Scientist: How does a binder cover exposed tryptophans when they are surrounded by charges, mostly acidic but some basic? That is the problem at this site on a PadR N-terminal domain-containing transcription regulator from the Terrabacteria group.

The target is: MTLPNPLEEVSGGLPRSFLRSCLLLLIAEKPSYGYDLQEGLNALGMVNADPGGLYRTLRSMEHDGLVASVWDSSEVGPPRRVYSLTEDGMDWLHAWAGAHAETRRILGSFLERYADVDASKPL

The starting minibinder, of 76 residues, is: MDYSKFEVKDLFFYLFKAMQQKDLDSAGEVLKAMQQKGVSKEKLRRFIKEFPKAFGGEMYEEAAKMAKKVLKVLDQ

Modelled complex:
């Protein structure tokens, strides 16, 4: 077993708020099955997402009124849940998009100042 | 800041930011702008009540206190 990245030890996994905001985004792009959302999270770079945690988070988000689901039984095989975004979910997606944009600006400022320091003292 | 310049989608971010910063005066101004643009009090109440759920642990309690204050401003 390899030692974890120090930054991973600080987070202990995916932050709760970031996972919820990413799910809001993916569902806003199109109504989605849970397995599509797992794939979408992986494509966003969230490769350590726990599948059980995904479904718990979706249930919590539905309880909070941010998403809605219906059973889709029109296909052959067992019924599957299709998740869609509610108006409240969309409102919160807007709020999170702004918050993430602000975080990106802060991280960018950090990296610019780091680059100035690093340029004169190669590691 | 003149919040009347912003679209409703951006005002949801500014409301979130004001609550995060515990800036009740700004939160009140954002709420006023949102209502002037047609956002119902019921939708705003639901949004504000959800705010503490973005936090965990001890931060949840602080966020809940702020949400309660903002709800009182909304009802004025």
């Amino acid at each position: 077993m390899t030692l974890p990245n120090p930054l991973e030890e600080v987070s202990g996994g995916l932050p709760r708020s970031f996972l919820r905001s990413c799910l809001l985004l993916l569902i806003a792009e199109k109504p989605s099955y849970g397995y599509d959302l797992q794939e979408g999270l992986n494509a966003l770079g969230m490769v350590n997402a726990d599948p059980g945690g995904l479904y718990r988070t979706l249930r919590s988000m539905e309880h909070d009124g941010l998403v809605a689901s219906v059973w889709d039984s029109s296909e052959v095989g067992p019924p599957r849940r299709v998740y869609s975004l509610t108006e409240d979910g969309m409102d919160w997606l807007h709020a999170w998009a702004g918050a993430h944009a602000e975080t990106r600006r802060i991280l960018g400022s950090f990296l610019e100042r780091y680059a100035d320091v690093d340029a004169s003292k190669p590691l | 800041m003149d919040y009347s310049k912003f679209e409703v989608k951006d005002l949801f971010f500014y409301l979130f930011k004001a609550m995060q910063q515990k800036d009740l005066d700004s939160a009140g101004e954002v709420l006023k702008a949102m209502q002037q643009k047609g956002v119902s009090k019921e939708k705003l109440r639901r949004f504000i009540k959800e705010f503490p759920k973005a936090f965990g642990g001890e931060m949840y309690e602080e966020a809940a206190k702020m949400a309660k204050k903002v709800l009182k401003v909304l009802d004025q």

Colleague: All the structures and binding effects here are computed, not measured. Each mutant is made from, and compared with, the best design so far, which we call the working design.

Scientist: Good or bad for binding: E50Q?

Colleague: Good, by prediction, and it is carried forward. In binder helix 3, E50 forms a salt bridge with target R20 but sits beside the acidic D64. Neutral glutamine still rests against target D64 and W92, adds L66, and hydrogen-bonds to the D64 backbone. Relief from repulsion probably outweighs the lost bridge.

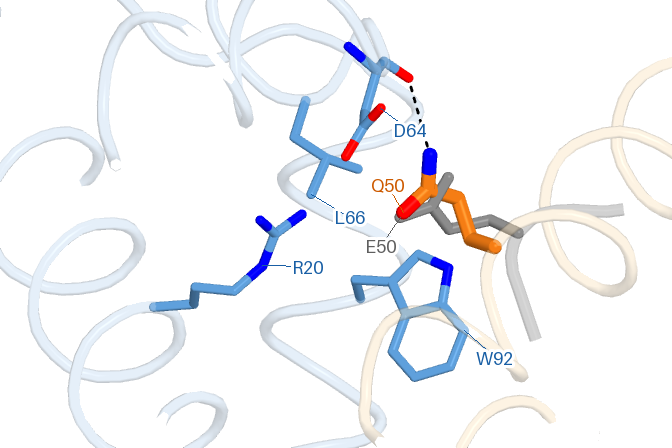
E50Q, with the old side chain gray, the new one orange, and target R20, D64, L66 and W92 blue. Only one of the repeated predictions is pictured each time, with dashes for its possible hydrogen bonds; the text goes by what most predictions agree on, which may be fewer bonds.

Scientist: Does R46M improve recognition of the target?

Colleague: No, predicted recognition worsens sharply, so R46 stays. This helix 3 arginine lies against target D88 and pairs with its charge, whereas methionine only grazes it. Binder K43 picks up a bridge to D88, apparently an inadequate substitute.

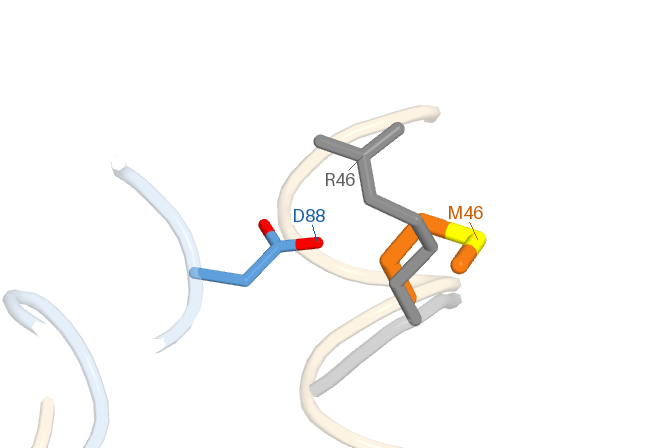
R46M beside target D88.

Scientist: Describe the change in predicted affinity from K17R.

Colleague: It holds steady, and we keep K17. The lysine, in helix 1, bridges to target E102, while arginine finds no lasting partner. That suggests this charge pair contributes little, as is common where water competes for both charges.

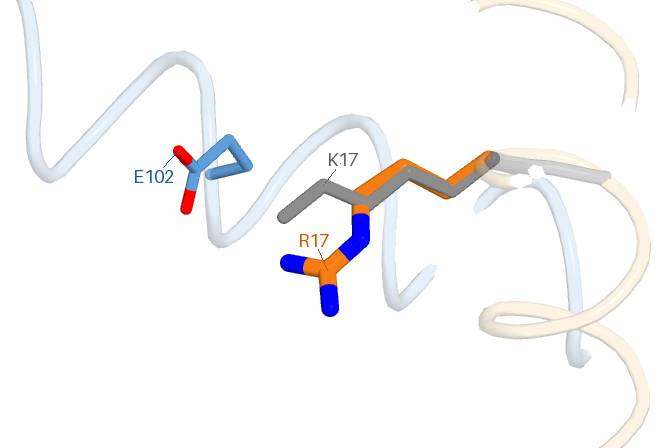
K17R with target E102.

Scientist: Do Q20L, R46E and A54K together hurt binding?

Colleague: Yes, modelled binding suffers greatly, and none is kept. Q20L, in helix 1, loses packing and a backbone hydrogen bond with target L3. In helix 3, R46E turns attraction to target D88 into repulsion, while A54K trades target W96 for W92 and brings a positive charge near R20. Both charge clashes are plausible causes, though their shares cannot be separated.

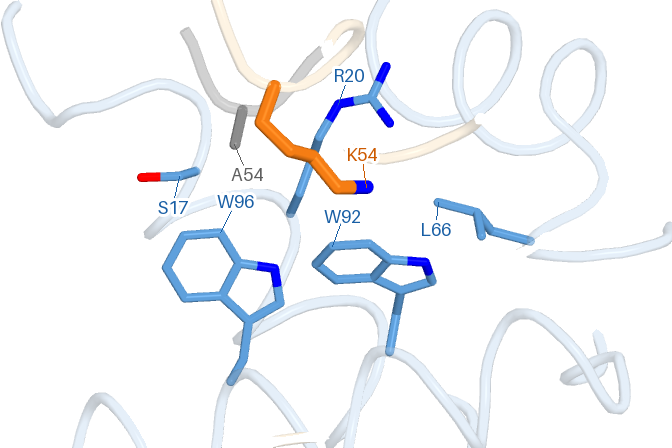
A54K among target S17, R20, L66, W92 and W96.

Scientist: Does the K43R mutant retain less affinity than the working design?

Colleague: No, it is predicted to hold more, and it becomes the working design. Arginine preserves this helix 3 position's salt bridges to target E87 and D91 and also packs against E87. Binder R46 gains a bridge to E87 too. The broad guanidinium group may span this acidic cluster better than lysine's single amine.

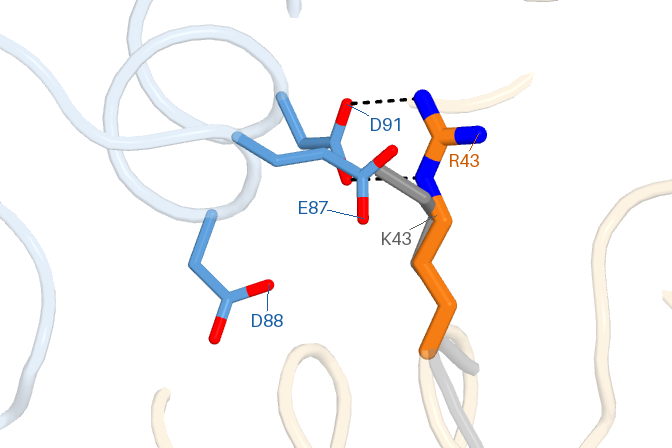
K43R with target E87, D88 and D91.

Scientist: Can you tell me whether M19F, F47V and K53R damage the interface?

Colleague: Yes, binding is expected to suffer badly, so all are dropped. M19F, in helix 1, loses a faint contact with target L3. In helix 3, F47 covers target D91, W92 and A95, but valine scarcely reaches the first two. K53R keeps the bridge to target D64 while approaching the like-charged R20. The binder also shifts position. Lost aromatic packing may matter, but this mutant does not isolate it.

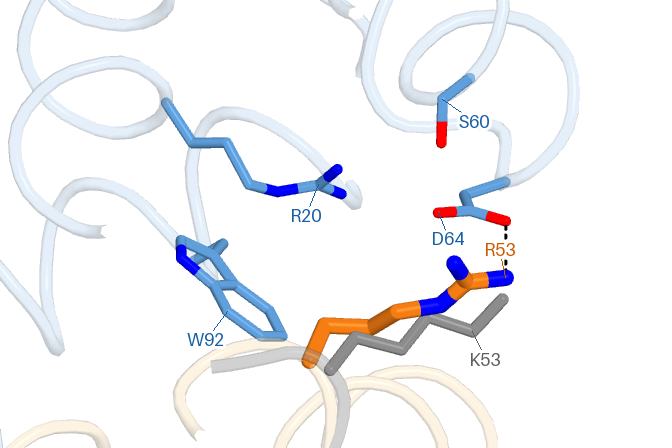
K53R with target R20, S60, D64 and W92.

Scientist: Good or bad for binding: M19I, R43P and A54V?

Colleague: Bad, in the model, and the working design stands. M19I loses the light touch on target L3. R43P gives up the bridges to target E87 and D91, a likely cost, though the mutations come together. A54V keeps target W96 and adds W92, but loses P6 and a backbone hydrogen bond to S17.

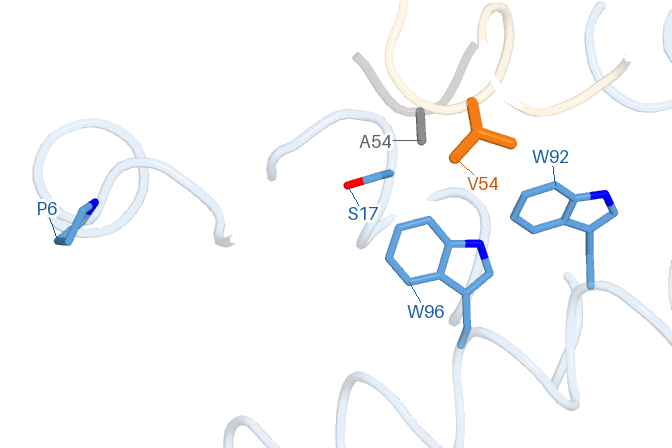
A54V with target P6, S17, W92 and W96.

Scientist: Does F47P confer better recognition?

Colleague: No, computed recognition is far worse, so F47 remains. Of target D91, W92 and A95, proline contacts only W92. The binder moves, and its F16 leaves target W96. Proline both removes a large ring and lacks the backbone NH that a helix uses, so lost packing and distortion could each contribute.

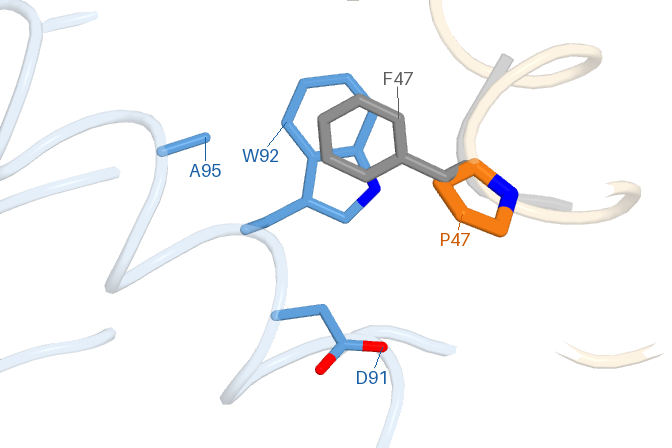
F47P with target D91, W92 and A95.

Scientist: What happens to predicted affinity with A63S?

Colleague: It stays level, and the mutation is not adopted. The alanine, in helix 4, merely brushes target L3, and serine makes no stable contact. Binder Q20 also lets go of L3, suggesting that the target's N-terminal tail offers little grip.

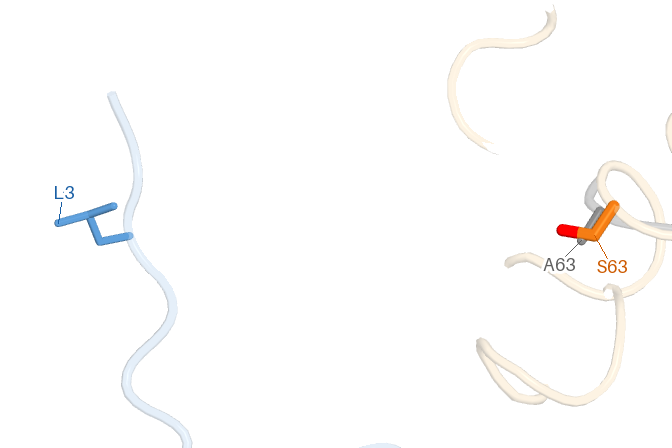
A63S with target L3.

Scientist: Do F13Y, Q20M and A54E hurt binding?

Colleague: No, they are predicted to help, and all three enter the working design. In helix 1, tyrosine covers target G98 and A99 as phenylalanine does, while Q20M loses target L3. A54E gives up target P6 and S17 but forms a salt bridge with R20, packs against W92 and hydrogen-bonds to W96. Glutamate seems well suited to an arginine beside two indole rings, although no mutant tests it alone.

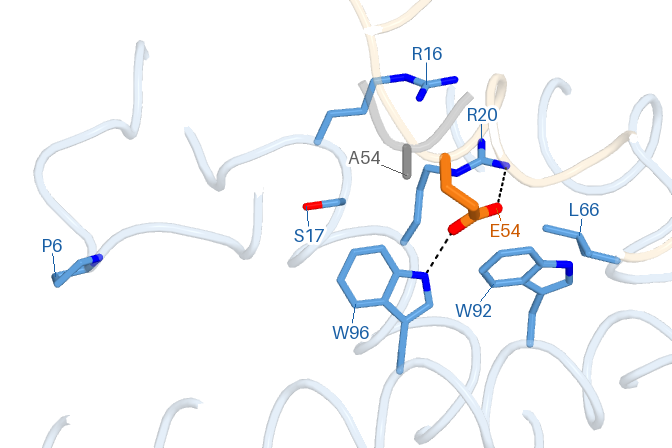
A54E amid target P6, R16, S17, R20, L66, W92 and W96.

Scientist: Does Q50K leave the binder with less affinity?

Colleague: No, modelled affinity is about the same, and Q50 stays. Lysine keeps target L66 and W92, leaves D64, and reaches G65 and D88, bridging to the latter. Since neutral and positive side chains fare alike, avoiding a negative charge may be what counts here.

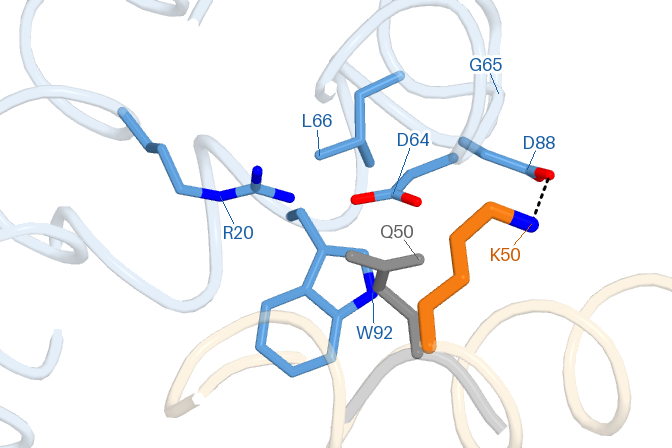
Q50K with target R20, D64, G65, L66, D88 and W92.

Scientist: Would M66F damage the interface?

Colleague: No, binding is expected to hold, and the working design is unchanged. Neither methionine nor phenylalanine at this helix 4 position makes sustained contact with the target, so the ring presumably has nothing to add.

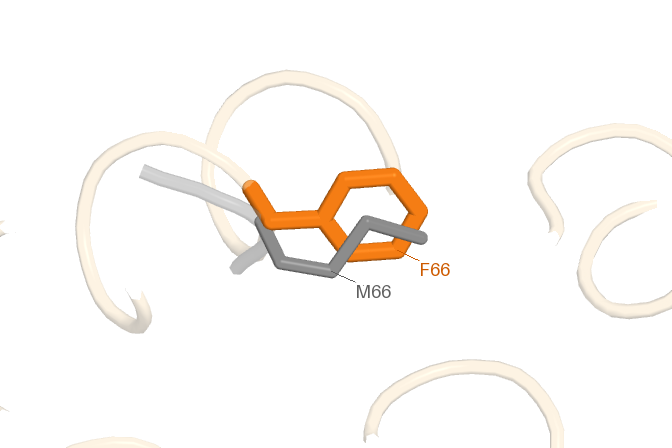
M66F, with no target residue close enough to draw.

Scientist: Is M59T good or bad for binding?

Colleague: Neither, by prediction, so M59 is retained. Both side chains at this helix 4 position lack steady target contacts. Elsewhere, binder K53 bridges to target D64 and binder E54 settles against target W96, without evident benefit.

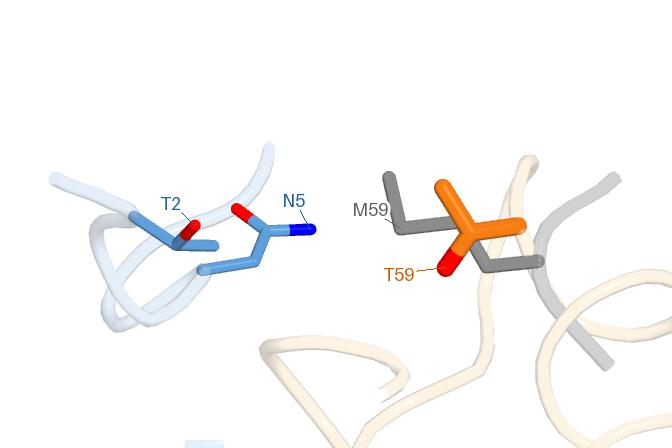
M59T with target T2 and N5.

Scientist: Do F12H, Y13Q and F51W improve recognition?

Colleague: No, predicted recognition worsens, and we discard them. In helix 1, F12H exchanges target D91 for H94 and A95, while Y13Q keeps target G98 but swaps A99 for A101. In helix 3, F51W still meets target W92. Smaller, more polar residues on helix 1 may bury this surface less well, but the contacts do not single out a cause.

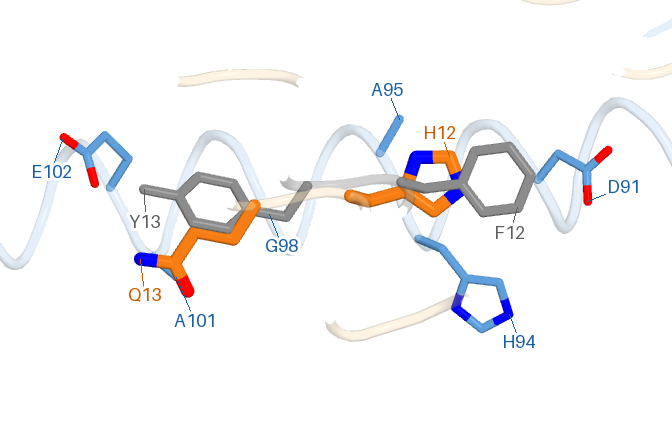
Y13Q and F12H, with the old binder laid onto the new pose, beside target D91, H94, A95, G98, A101 and E102.

Scientist: Describe how predicted affinity responds to Y13F, A33V and Y60V.

Colleague: It holds steady, so none is carried forward. Either ring at binder position 13 covers target G98 and A99, suggesting the hydroxyl is dispensable. Binder positions 33, in helix 2, and 60, in helix 4, have no consistent target contact before or after. Binder K17 regains its bridge to target E102.

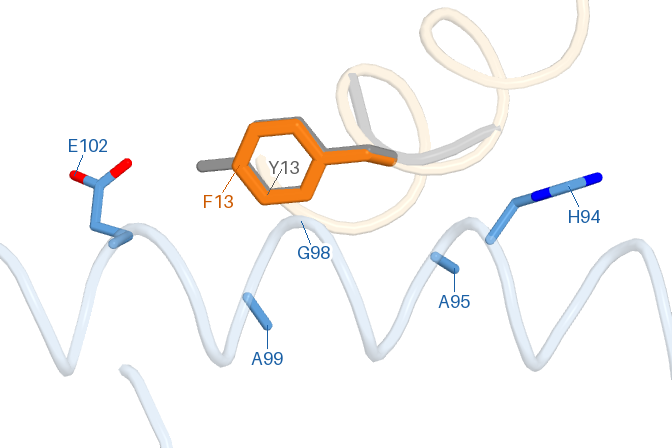
Y13F with target H94, A95, G98, A99 and E102.

Scientist: Does F51V hurt binding?

Colleague: No, computed binding is essentially unchanged, and F51 stays. Valine still reaches target W92 from helix 3, so a smaller hydrophobic group appears sufficient. Meanwhile, binder E54 gains packing with target W96, and binder F16 loses target A99.

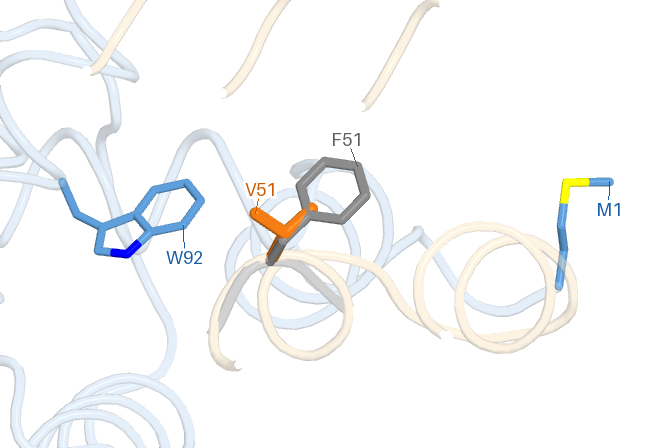
F51V with target M1 and W92.

Scientist: Which design is best overall?

Colleague: The one carrying F13Y, Q20M, K43R, E50Q and A54E. It is predicted to bind far better than the start, and its interface is modelled with confidence.

Its sequence is: MDYSKFEVKDLFYYLFKAMMQKDLDSAGEVLKAMQQKGVSKERLRRFIKQFPKEFGGEMYEEAAKMAKKVLKVLDQ

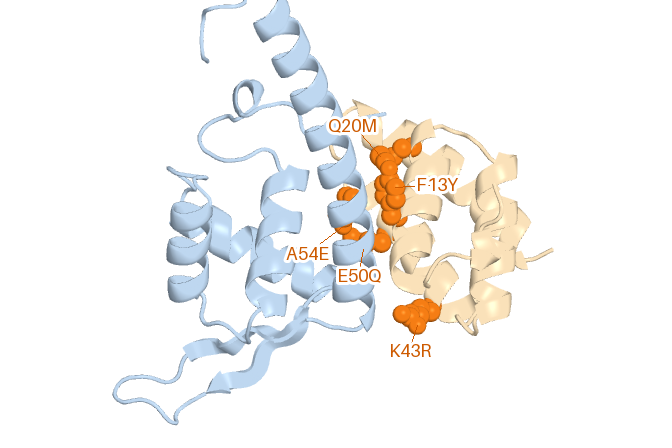
The whole final complex, with the target pale blue, the binder pale orange, and side chains that differ from the start as orange spheres.

Scientist: What does this target want from a binder?

Colleague: The predictions favor a hydrophobic center with matched charges around it, supplied by helices 1 and 3. Binder F16 and F47 cover the surface around target W92 and A95. Binder F12 rests on target D91, and an aromatic ring at position 13 lies over target G98 and A99. Binder position 51 tolerates a smaller hydrophobic residue.

Around that center, they favor binder arginines at 43 and 46 facing target E87, D88 and D91, glutamine or lysine at binder position 50, and probably glutamate at 54 facing target R20 and W96. They argue against removing R46 or putting proline at 47, against acids beside target D64 or D88, and, less certainly, against positive charge near target R20.